Client: An arginine on one of the target's strands sits among three aspartates from the antibody's light chain. It is the most distinctive residue at this site on a DUF4160 domain-containing protein from Pseudomonadota.

The target sequence is: MLPFRLTVLRVVGLRFHFYSDEGTEPAHIHVDAGDAECKFWLSPVALARNRGMSAVDIRKIERLVYEYQVFLLEKYDDFQRQ

The starting antibody Fv is: VH: QVQLVQSGAEVKKPGSSVKVSCKASGGFGLASAISWVRQAPGQGLEWMGWIIPFLGSTNYAQKFQGRVIITADESSNTAYMELNSLKSEDTAVYYCAKNLLLRSIGPDGSLIEALAIWGQGTMVTVSS VL: DIVLTQTPLSLPVSLGDQASISCRSSQSVLDSDGFNDFHWYLQKPGQSPKLLIYKVSNRFSGVPDRFSGSGSGTDFTLKISRVEAEDLGVYFCSQLSENDTTTFGAGTKLELK

Folding the sequences together gives this model.
Amino acid sequence: MLPFRLTVLRVVGLRFHFYSDEGTEPAHIHVDAGDAECKFWLSPVALARNRGMSAVDIRKIERLVYEYQVFLLEKYDDFQRQ
Amino acid sequence: QVQLVQSGAEVKKPGSSVKVSCKASGGFGLASAISWVRQAPGQGLEWMGWIIPFLGSTNYAQKFQGRVIITADESSNTAYMELNSLKSEDTAVYYCAKNLLLRSIGPDGSLIEALAIWGQGTMVTVSS
Amino acid sequence: DIVLTQTPLSLPVSLGDQASISCRSSQSVLDSDGFNDFHWYLQKPGQSPKLLIYKVSNRFSGVPDRFSGSGSGTDFTLKISRVEAEDLGVYFCSQLSENDTTTFGAGTKLELK
């Protein structure tokens, strides 16, 4: 089965999502911002990958991930139970 | 209390430009977009575009593409809308508006993207 | 662009009446990720618009429970169970597309008979 994207939080300009083929990784979240993207671990919140975002933008996105960490973890756990 | 305060009314000649300011008391907030919406006298609401200040990215309605420039200055918490090549049809009240960032997520997993906070409006009159 | 068509454009009422405003979109508002960014605004005479209902059915802070929103896909409805004088004005539906562009309906003027 081909991997698919599941968007779990939509904000104007940003999309927070999982991929179906990453269920064996630690809890995480992908964030798309136009052509740029990054990935954060959720336990604890830490940058995993950055493609095209500035250090300032990464700090701002990290604050959002931290603010919504509990929600994102719940969605990750729900996704894994499927 | 978050407020959007806009610059004062303007009277312009056809062919000129106008730049309206919108100051966000308490700042823009994270993941915030500032939209510009206009309303001609006796008419409905017309979305012009938005800016996401922390990214600097913009999106414009097709009708205004090429005539509108939306910018933001994070250091002053102020967004701007510049409309060029003014015509009499551009006579309108121009509003800025922003989404409201809440600690809780909306029922479908998104923040409140609706325009929750509106400025007081800026009347721009274009007359010869 | 998604076109929103409101009906009626004018809705005369007596105080205490129920009121119902329809908004129909030219294509589904539900985006490919399952989000439904459909909203209602009220503009009272001489004022800026104010958010009433976000995400189809959620009342914004301070909005009385006599306001309710419903709908799905292309058909949306705002209902006022008992119209009060403070409810008079122009109601606009709006949507945010998956490309992050907004459109508004033309408005419905709620006014006294």

How should I read the interface?

Consultant: All structures and binding effects here are computed, and none is measured. Numbering runs sequentially along each chain. Residues marked HC or LC belong to the antibody's heavy or light chain, and unmarked ones to the target. Your arginine is Arg10, on a strand leading into a loop at Val12 and Gly13. Beside it lies a helical surface running from Asp57 to Lys75. Each mutant is compared with the incumbent, the best design so far.

Client: Take HC F54D with LC L96F. HC Phe54, in CDR-H2, rests against Lys60, while LC Leu96 only grazes Arg10 and Val12.

Consultant: Predicted binding is essentially unchanged, so the starting design stays. LC Phe96 makes fuller contact with Arg10 and Val12, but HC Asp54 hardly reaches Lys60 or Arg63. The antibody also moves, losing the salt bridge from HC Glu74 to Lys60. Gains and losses may cancel.

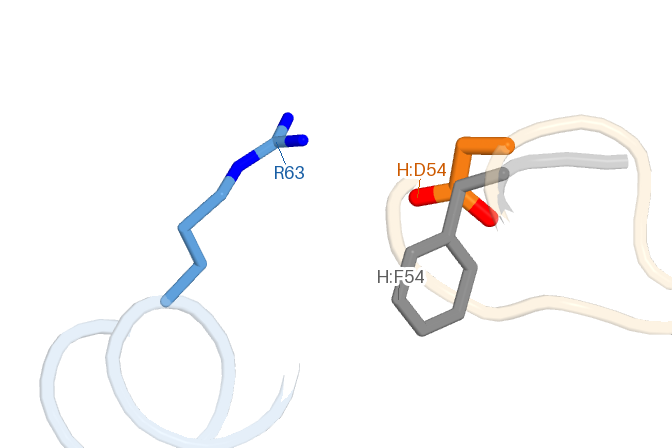
HC F54D near Arg63, with the old binder overlaid on the new pose; close-ups show old side chains in gray, new ones in orange and target residues in blue. Only one of the repeated predictions is pictured each time, with dashes for its possible hydrogen bonds; only those that persist from model to model count as bonds in the text.

Client: What about HC G109F? That CDR-H3 glycine just brushes Phe71.

Consultant: No real change in affinity is expected, and it is not kept. The new ring meets Leu9, Tyr68 and Phe71, but HC Leu111 loses Tyr68, so one hydrophobic contact may simply replace another.

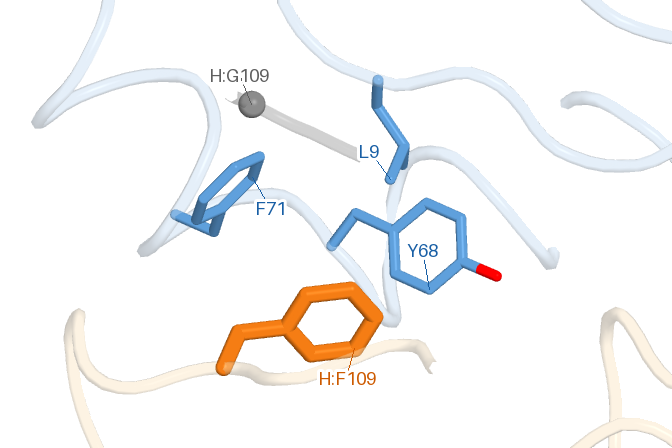
HC G109F with Leu9, Tyr68 and Phe71, the old binder overlaid on the new pose.

Client: And HC L111M/E113D? The leucine touches Val11 and Tyr68. The glutamate lies against Val11 and Val12 and hydrogen-bonds to the Val12 backbone.

Consultant: Predicted binding holds level, leaving the incumbent in place. HC Met111 trades Tyr68 for Leu9, and the shorter HC Asp113 gives up the hydrogen bond, which suggests that bond is dispensable.

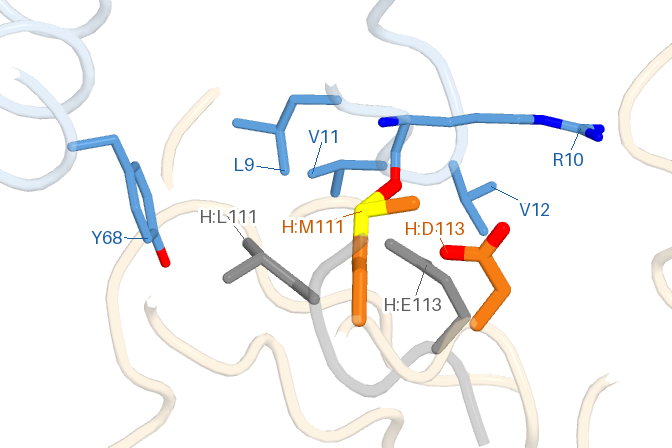
HC L111M/E113D with Leu9, Arg10, Val11, Val12 and Tyr68.

Client: In CDR-L3, LC Asp100 forms salt bridges with Arg10 and Arg15 and touches Val12. What does LC D100W do?

Consultant: It is predicted to boost binding, and this mutant becomes the incumbent. The tryptophan spreads across Arg10, Val11, Gly13, Leu14 and Arg15 as the antibody resettles. Covering that surface with a broad ring apparently outweighs two salt bridges, which must compete with water.

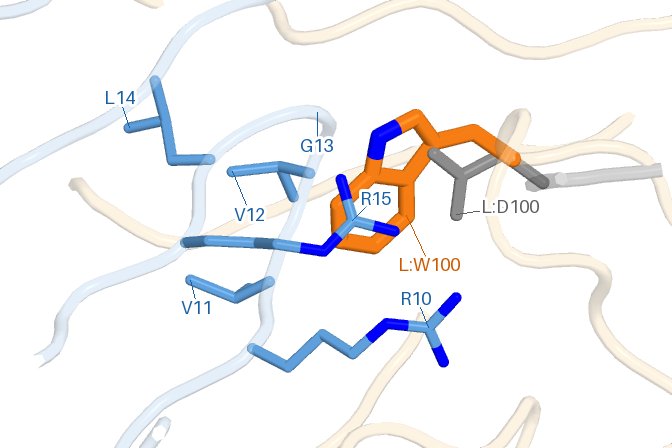
LC D100W with the target stretch from Arg10 to Arg15.

Client: Now HC I52N with LC L96G/W100D. HC Ile52 contacts Val12, LC Leu96 skims Arg10, and LC Trp100 covers the patch you just described.

Consultant: Predicted binding is weaker, so we keep the incumbent. HC Asn52 hydrogen-bonds to the Val12 backbone, but neither new LC residue holds a steady contact. Losing the tryptophan is a plausible cause, though three substitutions share the result.

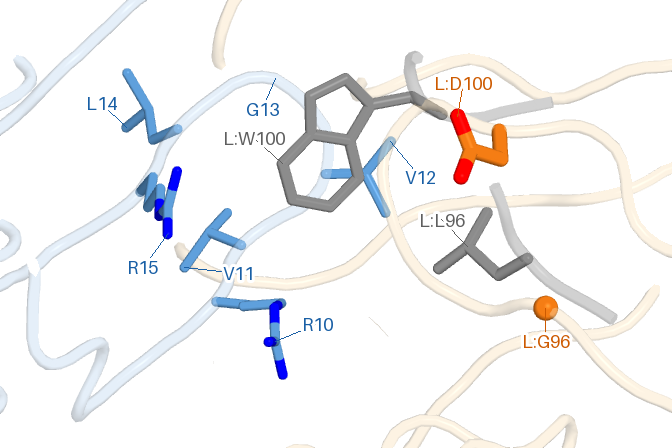
LC L96G/W100D with target residues Arg10 through Arg15.

Client: How does HC R103Y/D108E fare? The arginine lies against Phe71 and pairs with Glu74, though close to the positive Lys75. The aspartate's backbone hydrogen-bonds to Lys75.

Consultant: The pair is expected to reduce affinity and is dropped. HC Tyr103 retains Phe71 without the salt bridge, and HC Glu108 touches Leu6 instead of bonding to Lys75. Those polar links probably matter more than relieving the charge repulsion.

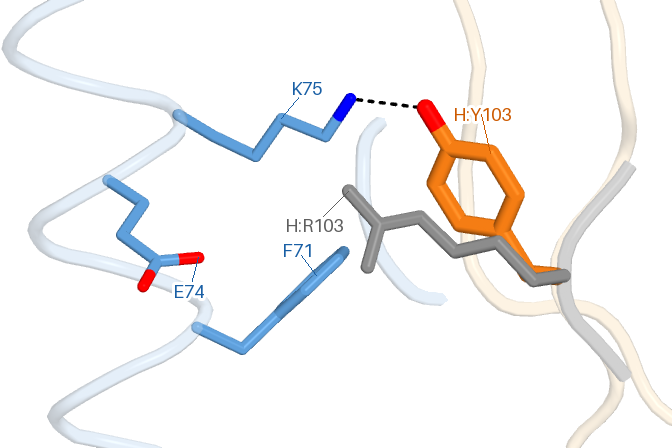
HC R103Y with Phe71, Glu74 and Lys75.

Client: Consider HC L55F/L115I. HC Leu55, in CDR-H2, touches Leu14 and Lys60, while HC Leu115 has no stable target contact.

Consultant: Predicted binding is much stronger, and both substitutions carry forward. HC Phe55 reaches Val11, Leu14 and Leu64, spanning the hydrophobic surface between strands and helix. The antibody repositions, and HC Arg103 gains a backbone hydrogen bond with Arg10. HC Ile115 stays off the target, making the ring the likelier contributor, though it is not tested alone.

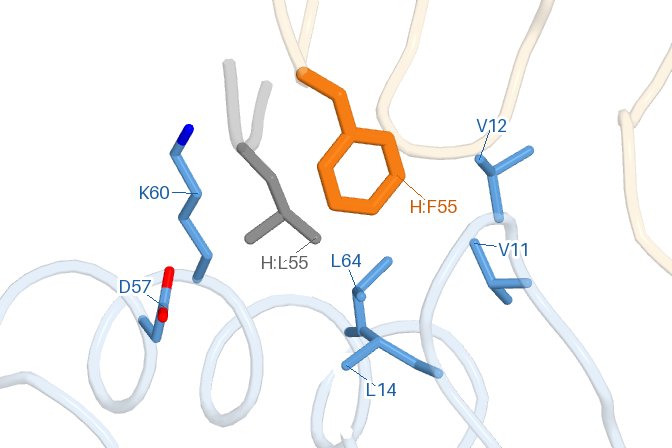
HC L55F with Val11, Val12, Leu14, Asp57, Lys60 and Leu64.

Client: Then HC S104L with LC D33N? The serine touches Phe71. The CDR-L1 aspartate contacts Thr7 and forms a salt bridge with Arg10.

Consultant: Expected affinity falls sharply, so neither is kept. HC Leu104 finds no lasting contact, and LC Asn33 hydrogen-bonds to Thr7 but lacks the charge to pair with Arg10. That loss could contribute, as could the altered binding position.

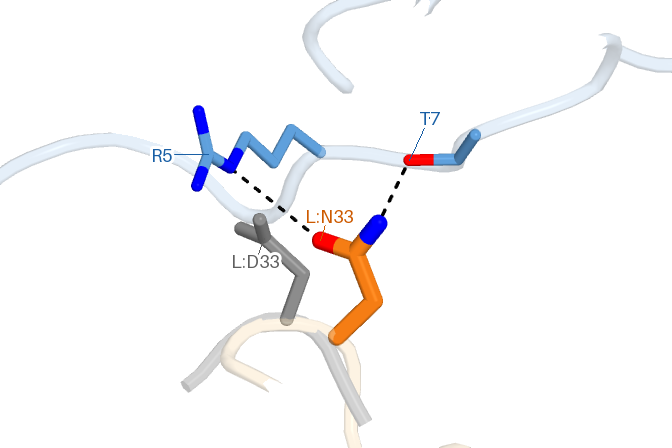
LC D33N with Arg5 and Thr7, the old binder overlaid on the new pose.

Client: What of HC I105R with LC D31S/W100E? HC Ile105 contacts Leu6, Val8 and Lys75, with a backbone hydrogen bond to Val8. LC Asp31 currently has no steady partner, and LC Trp100 covers Arg10, Val11 and Val12.

Consultant: Together they are predicted to diminish binding greatly, and the incumbent stands. HC Arg105 disengages, LC Ser31 scarcely meets Arg10, and LC Glu100 touches Val12 and bonds to the Gly13 backbone. Putting charges in place of two hydrophobic side chains probably costs too much buried surface.

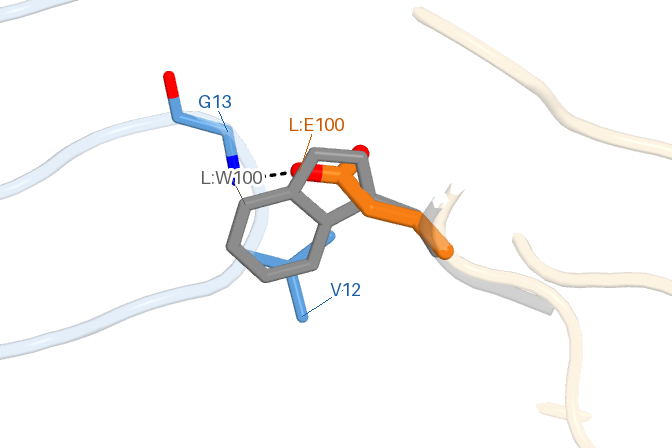
LC W100E with Val12 and Gly13, the old binder overlaid on the new pose.

Client: LC Phe38, in CDR-L1, makes no steady contact with the target. What happens with LC F38L?

Consultant: Predicted binding is far weaker, and the phenylalanine stays. The leucine makes no steady contact either, so the contacts do not explain this. The ring may support the antibody's own structure.

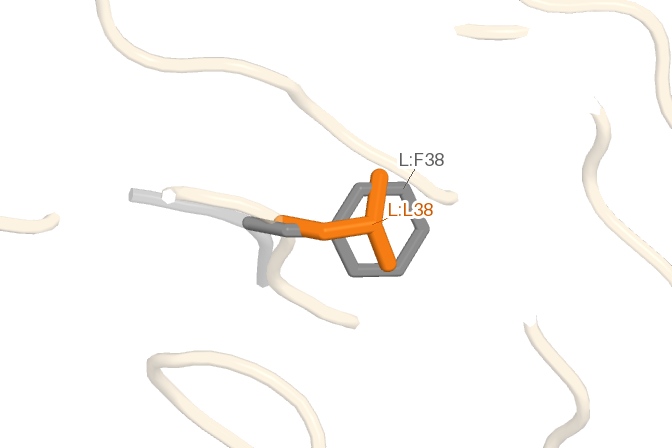
LC F38L, the old binder overlaid on the new pose, with no target residue close enough to draw.

Client: How about HC L30I/E113D? The CDR-H1 leucine lies along Arg63, Leu64 and Glu67, and the glutamate now has no stable contact.

Consultant: This mutant is expected to enhance affinity and takes over as incumbent. HC Ile30 keeps the same partners, and HC Asp113 only brushes Arg10 and Val11. The antibody adjusts so that HC Phe55 exchanges Val11 for Lys60 and Ile61. The benefit may come from that overall fit.

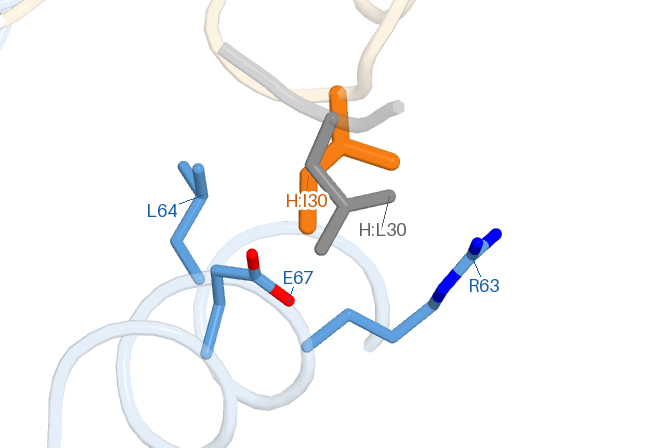
HC L30I with Arg63, Leu64 and Glu67.

Client: Take HC A31S with LC W100D. The alanine touches Tyr68, and the tryptophan covers Arg10, Val11, Gly13 and Leu14.

Consultant: A large loss of affinity is predicted, so the pair is set aside. HC Ser31 adds a hydrogen bond to Tyr68, and LC Asp100 forms a salt bridge with Arg10. Those gains seem unable to replace the ring's coverage, consistent with the earlier mutants at LC position 100.

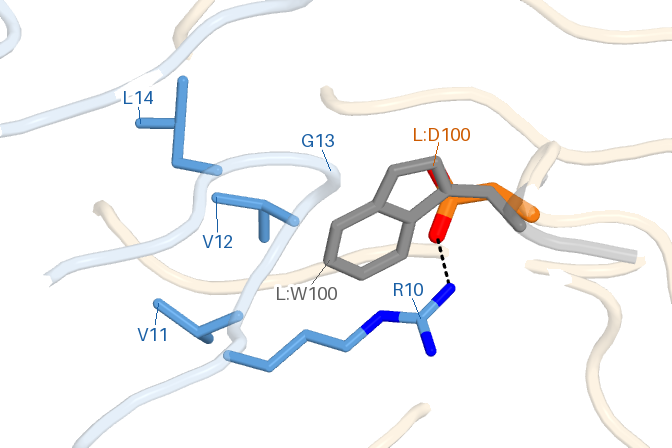
LC W100D with target residues Arg10 through Leu14.

Client: And HC F54W/F55I? HC Phe54 contacts Lys60 and Arg63, with a backbone hydrogen bond to Lys60. HC Phe55 sits among Leu14, Lys60, Ile61 and Leu64.

Consultant: Predicted binding is much weaker, and the incumbent remains. HC Trp54 keeps the hydrogen bond and reaches Leu14 and Leu64, but HC Ile55 merely skims Asp57 and Lys60. A larger neighbor apparently cannot make up for the missing phenylalanine.

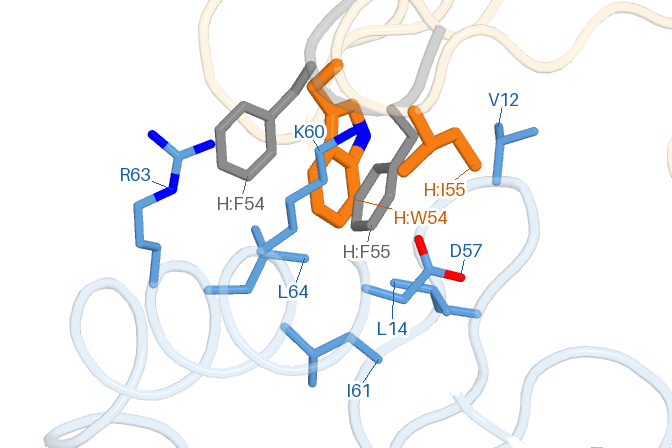
HC F54W/F55I with nearby target residues, including Leu14, Asp57, Lys60 and Leu64.

Client: What about HC F55V/S110Y? The phenylalanine has those same four partners, and the serine lightly touches Phe71 and Lys75.

Consultant: This is expected to reduce affinity substantially and is not adopted. HC Tyr110 finds Val8, while HC Val55 contacts only Val56 and Lys60. Valine is probably too short to reach Leu14 and Leu64.

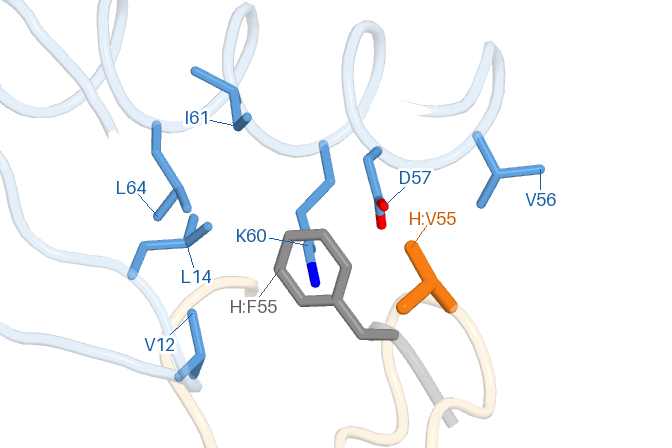
HC F55V with nearby target residues, including Leu14, Val56, Lys60 and Leu64.

Client: Consider HC F54D/L111Y. HC Phe54 still meets Lys60 and Arg63, and HC Leu111 rests on Tyr68 and Phe71.

Consultant: Predicted binding weakens markedly, so neither carries forward. HC Asp54 retains Lys60, and HC Tyr111 adds Leu9 plus backbone hydrogen bonds with Val8 and Arg10. However, HC Ile30 loses Glu67, HC Ala31 loses Tyr68, and HC Phe55 loses Leu64. A looser hold on the helix may outweigh the gains. HC F54D appeared earlier in a neutral pair, so it cannot simply take the blame.

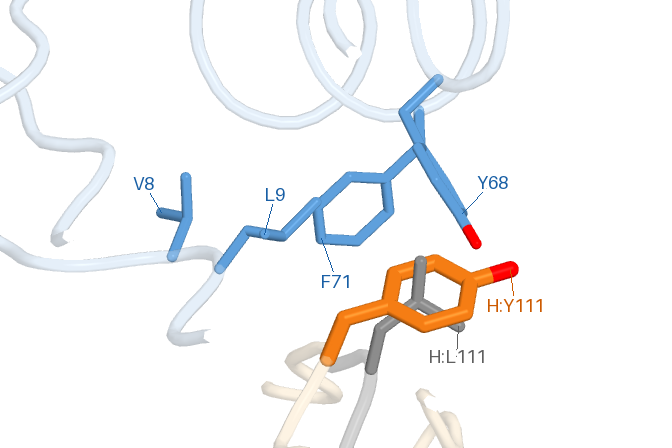
HC L111Y with Val8, Leu9, Tyr68 and Phe71.

Client: What does HC F55Y do alone? It adds just a hydroxyl to the ring contacting Leu14, Lys60, Ile61 and Leu64.

Consultant: It is predicted to diminish binding severely, and phenylalanine stays. The tyrosine keeps three partners, swaps Ile61 for Val12, and makes a backbone hydrogen bond to Lys60. The contacts alone hardly explain such a drop, but a polar hydroxyl may fit poorly in these hydrophobic surroundings.

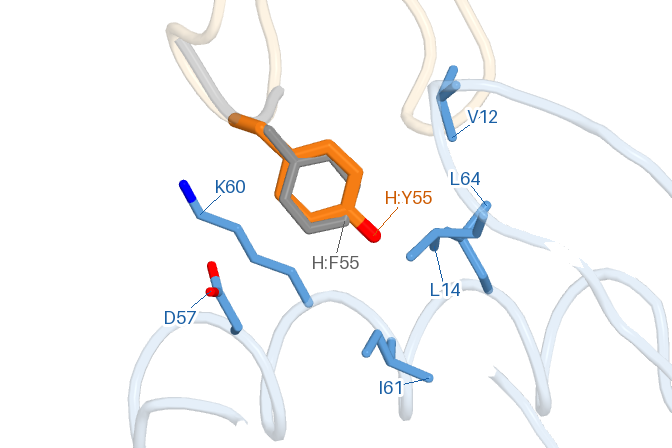
HC F55Y with Val12, Leu14, Asp57, Lys60, Ile61 and Leu64.

Client: How does HC A31S/F54L/L101V fare? The alanine touches Tyr68, the phenylalanine meets Lys60 and Arg63, and the CDR-H3 leucine contacts Leu9, Val11 and Tyr68.

Consultant: Predicted binding is stronger, making this the incumbent. HC Ser31 hydrogen-bonds to Tyr68, and HC Leu54 keeps the backbone bond to Lys60 while reaching Leu64. HC Val101 largely withdraws, and HC Leu111 picks up Leu9. The set may fit the helix better, but no single substitution can be credited.

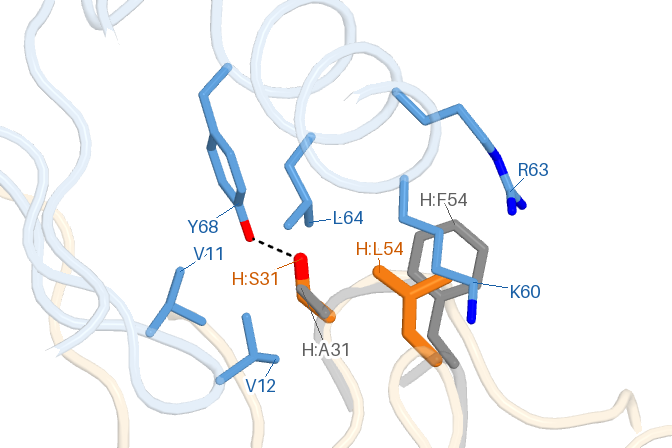
HC A31S/F54L with nearby target residues, including Lys60, Arg63, Leu64 and Tyr68.

Client: And HC S31T/S32N? HC Ser31 bonds to Tyr68, and HC Ser32 grazes Val12.

Consultant: Expected affinity is lower, so both serines stay. HC Thr31 touches Tyr68 without the hydrogen bond, and HC Asn32 remains peripheral. Threonine's extra methyl may turn its hydroxyl away.

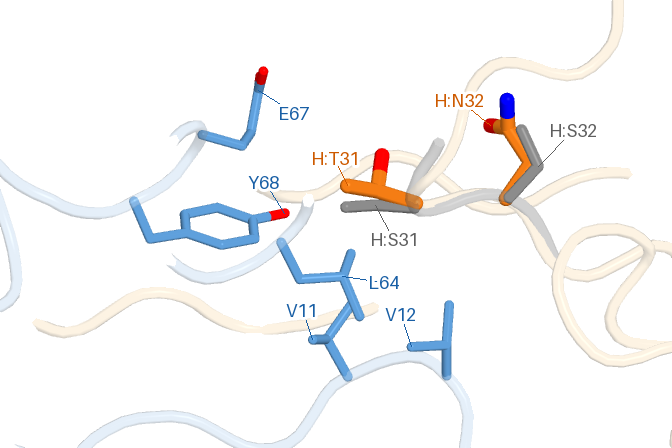
HC S31T/S32N with Val11, Val12, Leu64, Glu67 and Tyr68.

Client: Which design comes out best overall?

Consultant: The one carrying HC L30I/A31S/F54L/L55F/L101V/E113D/L115I and LC D100W. Its predicted binding is much stronger than the starting design's, and its interface is modelled with confidence.

Its sequence is: VH: QVQLVQSGAEVKKPGSSVKVSCKASGGFGISSAISWVRQAPGQGLEWMGWIIPLFGSTNYAQKFQGRVIITADESSNTAYMELNSLKSEDTAVYYCAKNLVLRSIGPDGSLIDAIAIWGQGTMVTVSS VL: DIVLTQTPLSLPVSLGDQASISCRSSQSVLDSDGFNDFHWYLQKPGQSPKLLIYKVSNRFSGVPDRFSGSGSGTDFTLKISRVEAEDLGVYFCSQLSENWTTTFGAGTKLELK

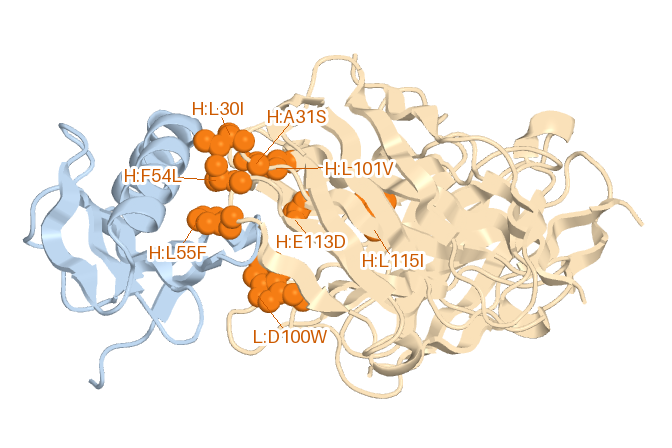
The whole final complex, with the target in pale blue, the binder in pale orange and side chains that differ from the start as orange spheres.

Client: So what does this target want from a binder?

Consultant: The predictions favor two aromatic anchors: phenylalanine at HC 55 among Leu14, Ile61 and Leu64, and tryptophan at LC 100 across Arg10, Gly13 and Leu14. Around them, the preferred design places aliphatic side chains at HC 30 and 54 against the helix, HC 52 against Val12, and HC 111 against Leu9, Tyr68 and Phe71. A small hydroxyl at HC 31 bonds to Tyr68.

Charge has its place too. LC Asp31, Asp33 and Asp37 pair with the cluster of Arg5, Arg10 and Arg15, beside the ring of LC Phe35, while HC Arg103 pairs with Glu74.

The predictions argue against acids at LC 100, smaller aliphatic residues or tyrosine at HC 55, and leucine in place of LC Phe38. More tentatively, they discourage removing the charge at LC 33 or HC 103. Extra contacts help little, it seems, when they displace the existing hydrophobic fit.